Biochemist: The target is the ATP synthase epsilon chain: MPTMRVAVVSPEEKVWEGEANFVLATTTDGDLGVWPRHVPLLGVLKDGADVKVETPGGDLLYTVGGGFISVTHDGVSILAESAALKA

The starting nanobody, numbered sequentially like the target, is: QVQLQESGGGLVQPGGSLRLSCAASGFTFSTYDMSWVRQAPGEGREWVSFIAYDGSLTYYADSVKGRFTIARDNVKNTLYLLMDSLKSDDTAVYYCAKLEWNSEGDLDIYWGQGTQVTVSS

Folding the sequences together gives this model.
Amino acid sequence: MPTMRVAVVSPEEKVWEGEANFVLATTTDGDLGVWPRHVPLLGVLKDGADVKVETPGGDLLYTVGGGFISVTHDGVSILAESAALKA
Amino acid sequence: QVQLQESGGGLVQPGGSLRLSCAASGFTFSTYDMSWVRQAPGEGREWVSFIAYDGSLTYYADSVKGRFTIARDNVKNTLYLLMDSLKSDDTAVYYCAKLEWNSEGDLDIYWGQGTQVTVSS
């Protein structure tokens, strides 16, 4: 199963990084699904938005305090003001 | 050596304007995404704006949208933040940041020294 690099970061720390098969993020324009080799894009994350990171080892669900999701050829960055793992 | 040097901060009255610059050296500036981050007195850091390596995509925090403009000059290796309609809440140290996916597939973030912006009547 193909994977992509994903990083969840706040300005103060890297909260998580690793390989993922899929990322689902709640943006101001609606839900955004990102898979490996997705075209480049940027999205705005609301305060309280969910970001789900599906990995080969299991799913991670974060609640973020607002921020950006940046999709590039090198990886997916969730640049959040805060991030708290729910599951 | 990655080097990021911010400048252009200062004291300005509410409603005023400033242009921040970040001079970059020690890496191929045109291949990296860049961001501005700020830290108000006694607070944590806040993502302000983001620009893709080629300038094709930009993003702004809701608190600055419509008032701030991020720009880059890949010939001069300089990142800019044009700040208009400044408010007292914009008072902070402003840092430029380089985002780099390294050869291990990890995201590294490099920070400048910061430039102080003070908005006071």
């Amino acid at each position: 199963m193909p994977t992509m690099r994903v990083a969840v970061v706040s300005p103060e720390e890297k909260v998580w990084e690793g390989e993922a098969n899929f990322v689902l993020a709640t943006t101001t324009d609606g839900d955004l699904g990102v898979w490996p080799r997705h075209v480049p894009l940027l999205g705005v994350l609301k305060d309280g938005a969910d970001v789900k990171v599906e990995t080969p080892g299991g799913d991670l669900l974060y609640t973020v305090g607002g921020g950006f999701i940046s999709v590039t050829h090198d990886g997916v960055s969730i640049l959040a003001e805060s991030a708290a793992l729910k599951a | 050596q990655v080097q990021l040097q911010e400048s252009g901060g200062g004291l300005v009255q509410p409603g005023g304007s400033l242009r921040l610059s970040c001079a970059a050296s020690g890496f191929t500036f045109s291949t990296y995404d860049m961001s501005w981050v700020r830290q108000a007195p006694g607070e944590g850091r806040e993502w302000v704006s983001f620009i893709a390596y080629d300038g094709s995509l930009t993003y702004y925090a809701d608190s600055v949208k419509g008032r701030f403009t991020i720009a880059r000059d890949n010939v001069k290796n300089t990142l800019y933040l044009l700040m208009d309609s400044l408010k007292s809440d914009d008072t902070a140290v402003y840092y430029c940041a380089k985002l780099e996916w390294n050869s291990e597939g990890d995201l590294d973030i490099y920070w400048g020294q910061g430039t102080q912006v003070t908005v006071s009547s």

Structural biologist: All structures here are computed rather than measured, and each mutation's effect is inferred from how a prediction model scores the interface.

Biochemist: The first trial is F50I/G105E. The binder's F50, in CDR2, rests against target L42, F68, S70 and L79, while its G105, in CDR3, makes a backbone hydrogen bond to target R5. What happens?

Structural biologist: The pair is predicted to be harmful, so the starting sequence remains the working design. I50 reaches only target L42 and F68. E105 touches target R5 without the hydrogen bond and sits near the target's similarly charged E19. Either mutation could be responsible.

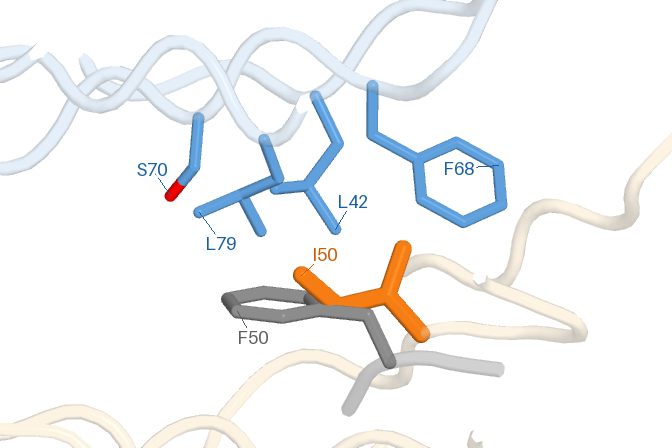
F50I, with the old side chain gray, the new one orange, and target L42, F68, S70 and L79 blue. Each close-up shows one of several predicted models, with close polar atoms joined by dashes; only those that persist from model to model count as bonds in the text.

Biochemist: What about Y59L/D106S? Y59, in CDR2, lies against target L42, G43, V44 and F68, hydrogen-bonding to the L42 backbone. D106, in CDR3, forms a salt bridge with target R5 but also touches the target's acidic E17.

Structural biologist: This is a better predicted binder and becomes the working design. L59 keeps the packing without the hydrogen bond. S106 hydrogen-bonds to target K14 and E17, and binder W101 gains a bond to target S77. Relieving charge repulsion may help, though this trial cannot separate the mutations.

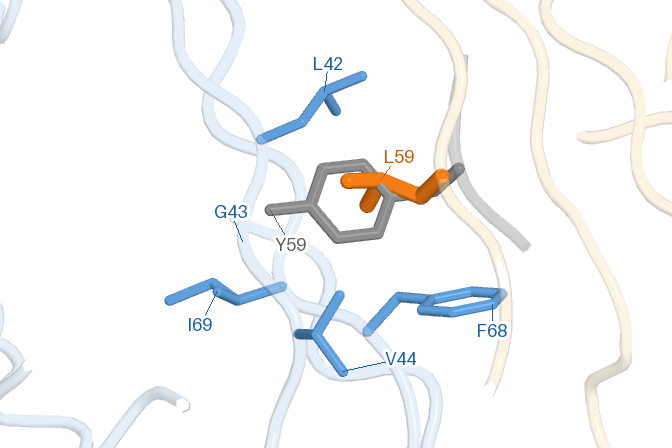
Y59L beside target L42, G43, V44 and F68.

Biochemist: How does S106R fare, replacing the serine bonded to target K14 and E17?

Structural biologist: The predicted effect is negative, so serine stays. Arginine leans on target E17 but makes neither hydrogen bond, although binder D108 gains a salt bridge with target K14. A small polar group seems to matter more here than complementary charge.

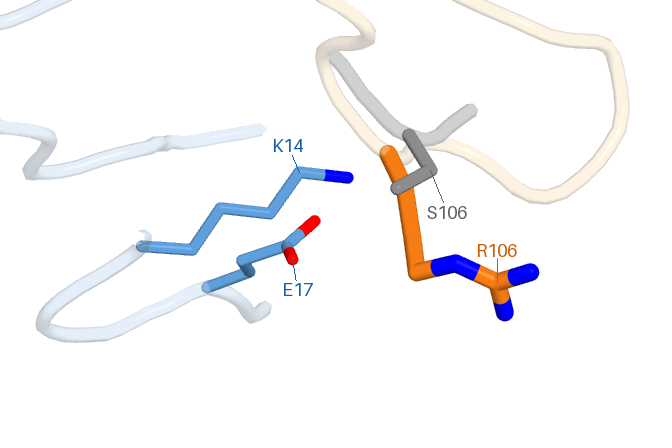
S106R with target K14 and E17.

Biochemist: W101, in CDR3, contacts target R5, V6, A7, D74, G75 and V76, besides bonding to S77. What does W101L do?

Structural biologist: It is predicted to be very harmful and is dropped. The nanobody can no longer be placed reliably on the target. Leucine probably cannot span the two stretches of chain that the broad indole ring covers.

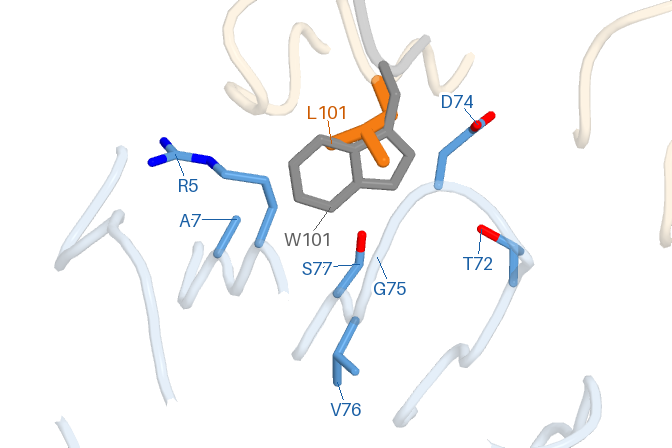
W101L near target R5, A7, G75 and S77.

Biochemist: And L57M, in CDR2, where leucine touches target L42?

Structural biologist: That is predicted to be helpful and joins the working design. Methionine contacts both target L41 and L42, so its longer, flexible side chain may fit this hydrophobic strand better.

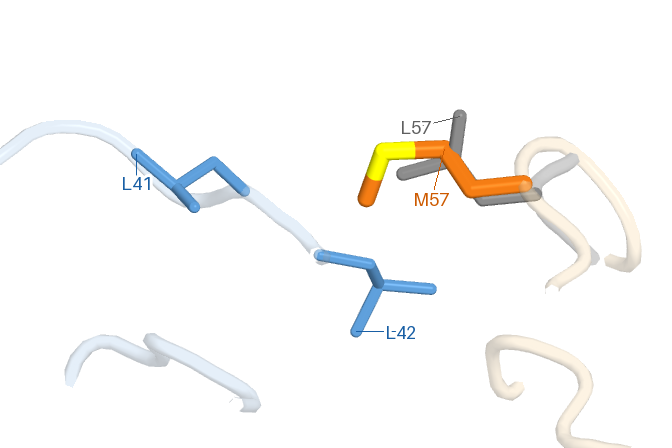
L57M alongside target L41 and L42.

Biochemist: Next is L59Y/W101L, changing the leucine on target L42 to V44 and F68, and the tryptophan spanning target R5 to A7 and D74 to S77.

Structural biologist: It is a far poorer predicted binder, and neither mutation is kept. Its placement is too uncertain to read contacts from. W101L did this alone, so it could account for the result.

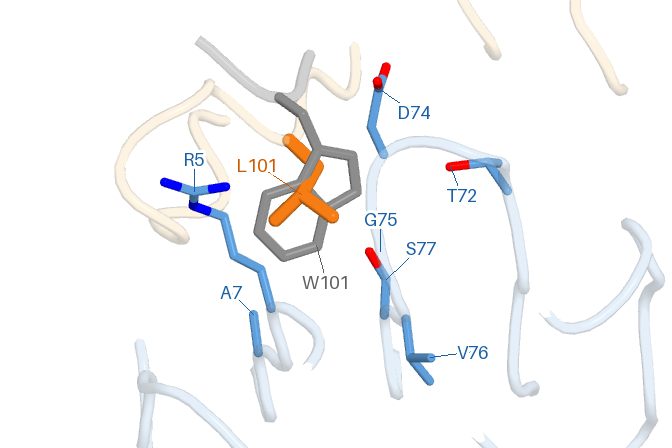
W101L, one mutation of the pair, with target R5, A7, D74 and V76.

Biochemist: What about L59Y alone, at that patch of target L42, G43, V44 and F68?

Structural biologist: It is inferior by the score, so L59 stays. Tyrosine touches the same residues and restores the hydrogen bond to the target L42 backbone. This isolates a preference for leucine that the contacts do not explain: an extra hydrogen bond need not improve a design.

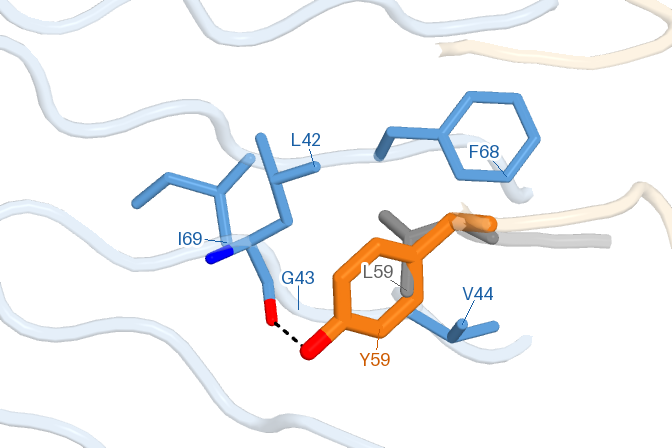
L59Y against target L42, G43, V44 and F68.

Biochemist: Then comes F50W/L107V. F50 covers target L42, F68, S70 and L79. L107, in CDR3, touches target A7 and V9, with backbone hydrogen bonds to target K14 and E17.

Structural biologist: The predicted effect is strongly negative, and both are discarded. W50 retains only target L42 and F68, and V107 only target A7. Despite some new contacts elsewhere, binder R45 loses its backbone bond to target E12, and binder M57 leaves target L41. The interface may have shifted, but neither mutation can be singled out.

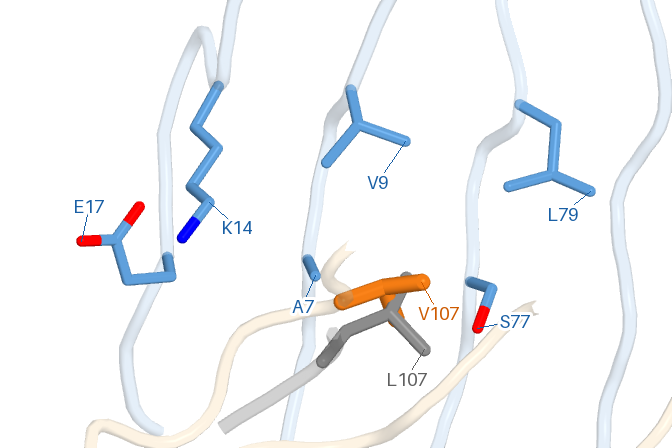
L107V among target A7, V9, K14 and E17.

Biochemist: With M57 now present, what does W101L alone do to the contact with target R5 to A7 and D74 to S77?

Structural biologist: Again it is far inferior by the score, with no dependable binding arrangement. Methionine apparently cannot compensate, and tryptophan stays.

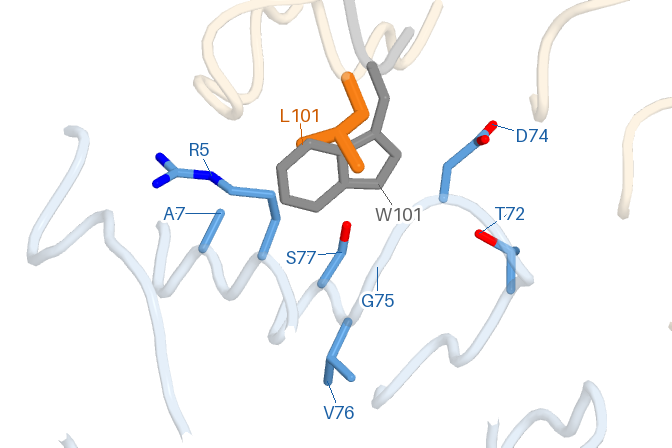
W101L facing target R5, A7, G75 and V76.

Biochemist: How about G105T, where glycine has that backbone hydrogen bond to target R5?

Structural biologist: It is predicted to be harmful, so glycine remains. Threonine touches target R5, but the backbone bond now comes from binder N102. Binder L99 loses target L79, and binder W101 its bond to target S77. A side chain branching so near the backbone may reshape the loop.

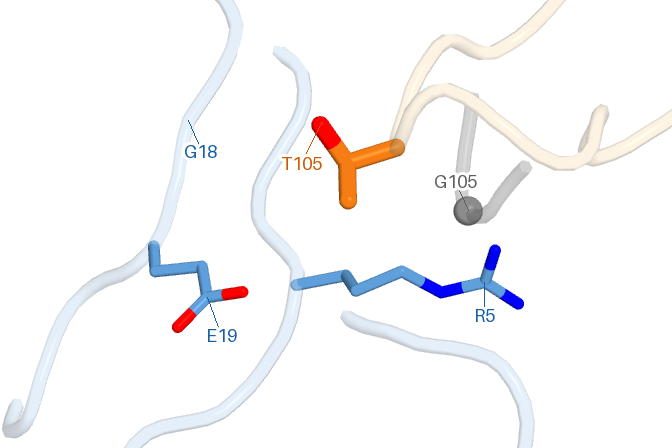
G105T near target R5, G18 and E19.

Biochemist: And W101Q, putting an amide where the indole meets target R5 to A7 and bonds to S77?

Structural biologist: That gives a far poorer predicted binder and is not kept. No trustworthy placement emerges. Glutamine can donate hydrogen bonds, but presumably lacks the flat surface needed here.

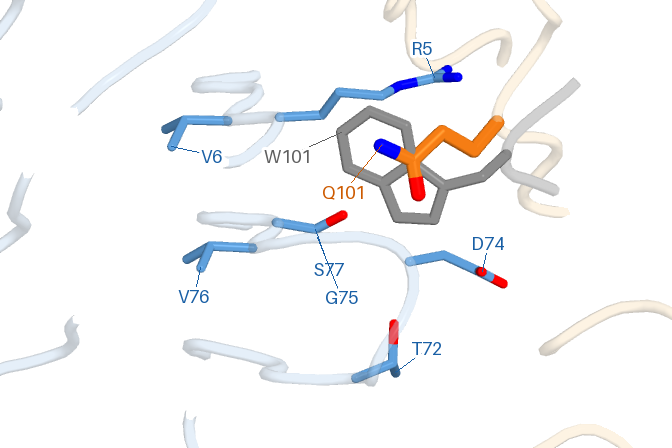
W101Q beside target R5, V6, G75 and S77.

Biochemist: What of F50Q/W101Y, changing both the ring on target L42, F68, S70 and L79 and the ring across target R5 to A7 and D74 to S77?

Structural biologist: Together they are predicted to be very harmful, so the working design stands. Q50 loses target S70 and L79. Y101 hydrogen-bonds to the backbone of target A7 and V76 but loses V6 and S77. Their separate costs are unclear from this pair.

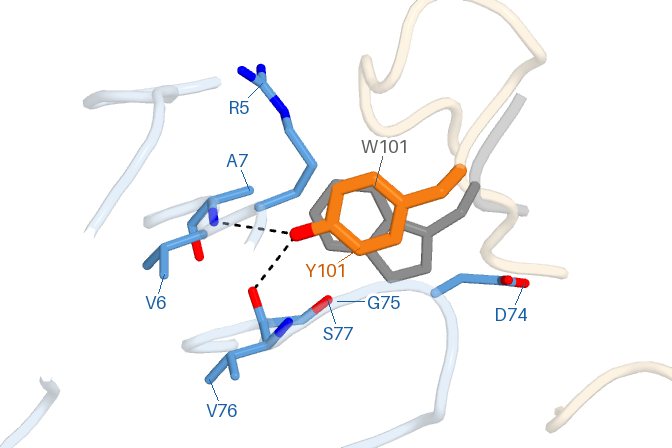
W101Y with target R5, A7, V76 and S77.

Biochemist: What does G105E do by itself, at the glycine bonded to target R5?

Structural biologist: It is predicted to be harmless, but offers no gain and is not adopted. This time glutamate keeps the backbone bond while touching target R5, despite target E19 nearby. Preserving that bond may distinguish it from threonine. It also casts suspicion on F50I in the first trial, although the background differed.

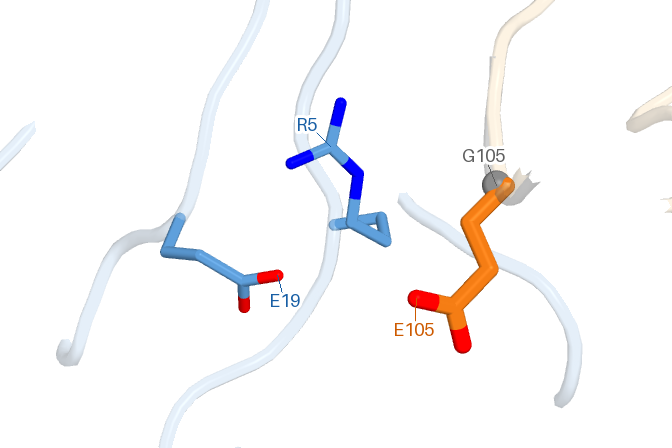
G105E with target R5 and E19.

Biochemist: And W101Y alone, at the tryptophan bridging target R5 to A7 and D74 to S77?

Structural biologist: The predicted effect is strongly negative, so W101 is retained. Tyrosine bonds to the backbone of target A7 and V76, yet its packing shrinks to target D74 and G75. Together with leucine and glutamine, this suggests that the indole's breadth is what counts.

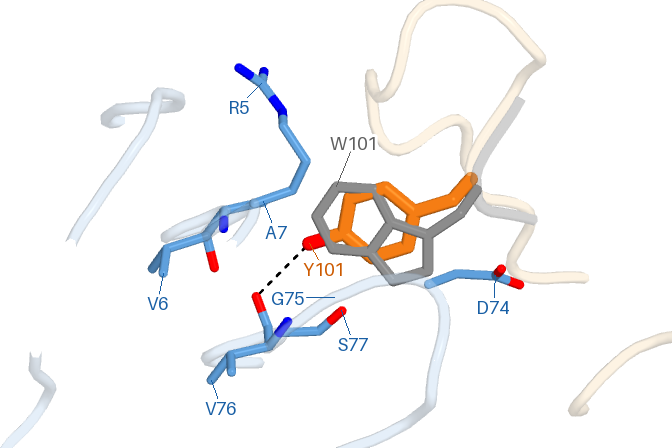
W101Y near target A7, D74, G75 and V76.

Biochemist: A52, in CDR2, has no consistent contact with the target. What follows from A52F?

Structural biologist: It is superior by the score and enters the working design. The ring reaches target P40, L42 and T72, probably covering surface that alanine was too short to meet. That apparently outweighs losing binder V37's contact with target P11 and binder W101's bond to target S77.

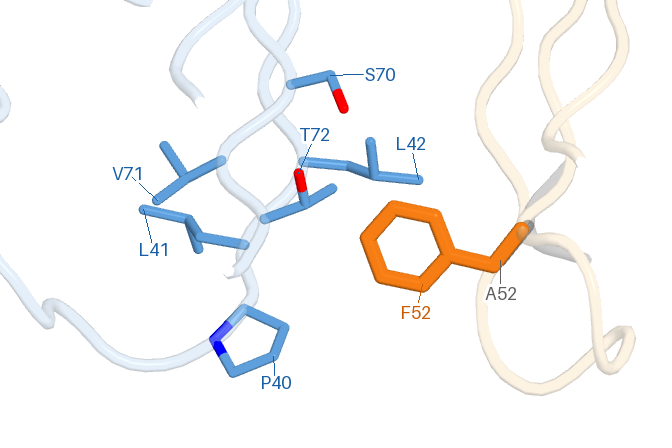
A52F beside target P40, L42 and T72.

Biochemist: What about F50N, replacing the ring on target L42, F68, S70 and L79 with a small polar group?

Structural biologist: The predicted effect is neutral, and F50 stays. Asparagine touches only target F68, and binder M57 and L99 lose target L42 and L79 respectively. The contacts do not explain this tolerance, though nearby binder F52 might compensate.

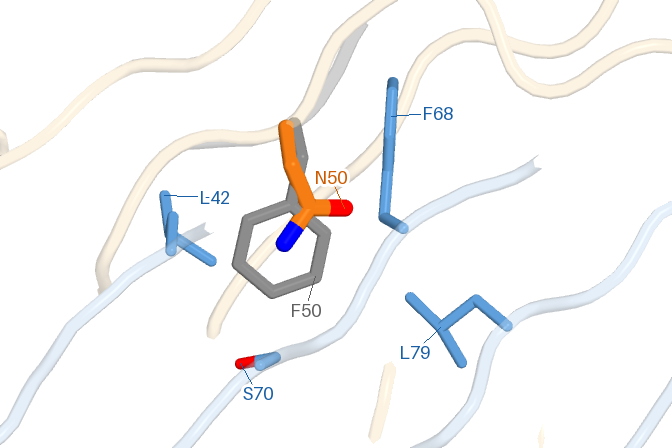
F50N with target L42, F68, S70 and L79.

Biochemist: Which design is best overall?

Structural biologist: The one carrying A52F/L57M/Y59L/D106S, a far better predicted binder than the start, with a confidently modelled interface: QVQLQESGGGLVQPGGSLRLSCAASGFTFSTYDMSWVRQAPGEGREWVSFIFYDGSMTLYADSVKGRFTIARDNVKNTLYLLMDSLKSDDTAVYYCAKLEWNSEGSLDIYWGQGTQVTVSS

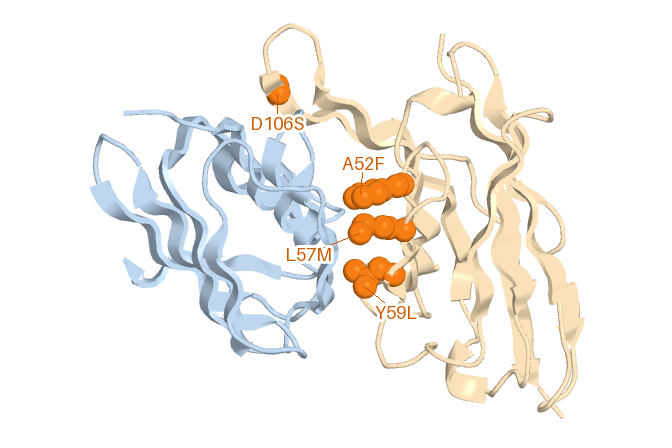
The final complex, with the target pale blue, the binder pale orange and the mutated side chains as orange spheres.

Biochemist: So what does this target want from a binder?

Structural biologist: The predictions favor tryptophan at binder position 101 above all. They also favor a hydrophobic CDR2 face around target L42, with phenylalanine at 52, methionine at 57 and leucine at 59. Near target K14 and E17, they favor a small hydrogen-bonding serine at 106. Binder L107 bonds there too, and framework R45 and W47 rest on target P11, but none of these is tested alone.

Binder position 50 accepts phenylalanine or, with F52 present, asparagine, while 105 accepts glycine or glutamate. The changes to avoid are smaller residues at 101, tyrosine at 59, threonine at 105, arginine at 106 and the pairs F50I/G105E and F50W/L107V.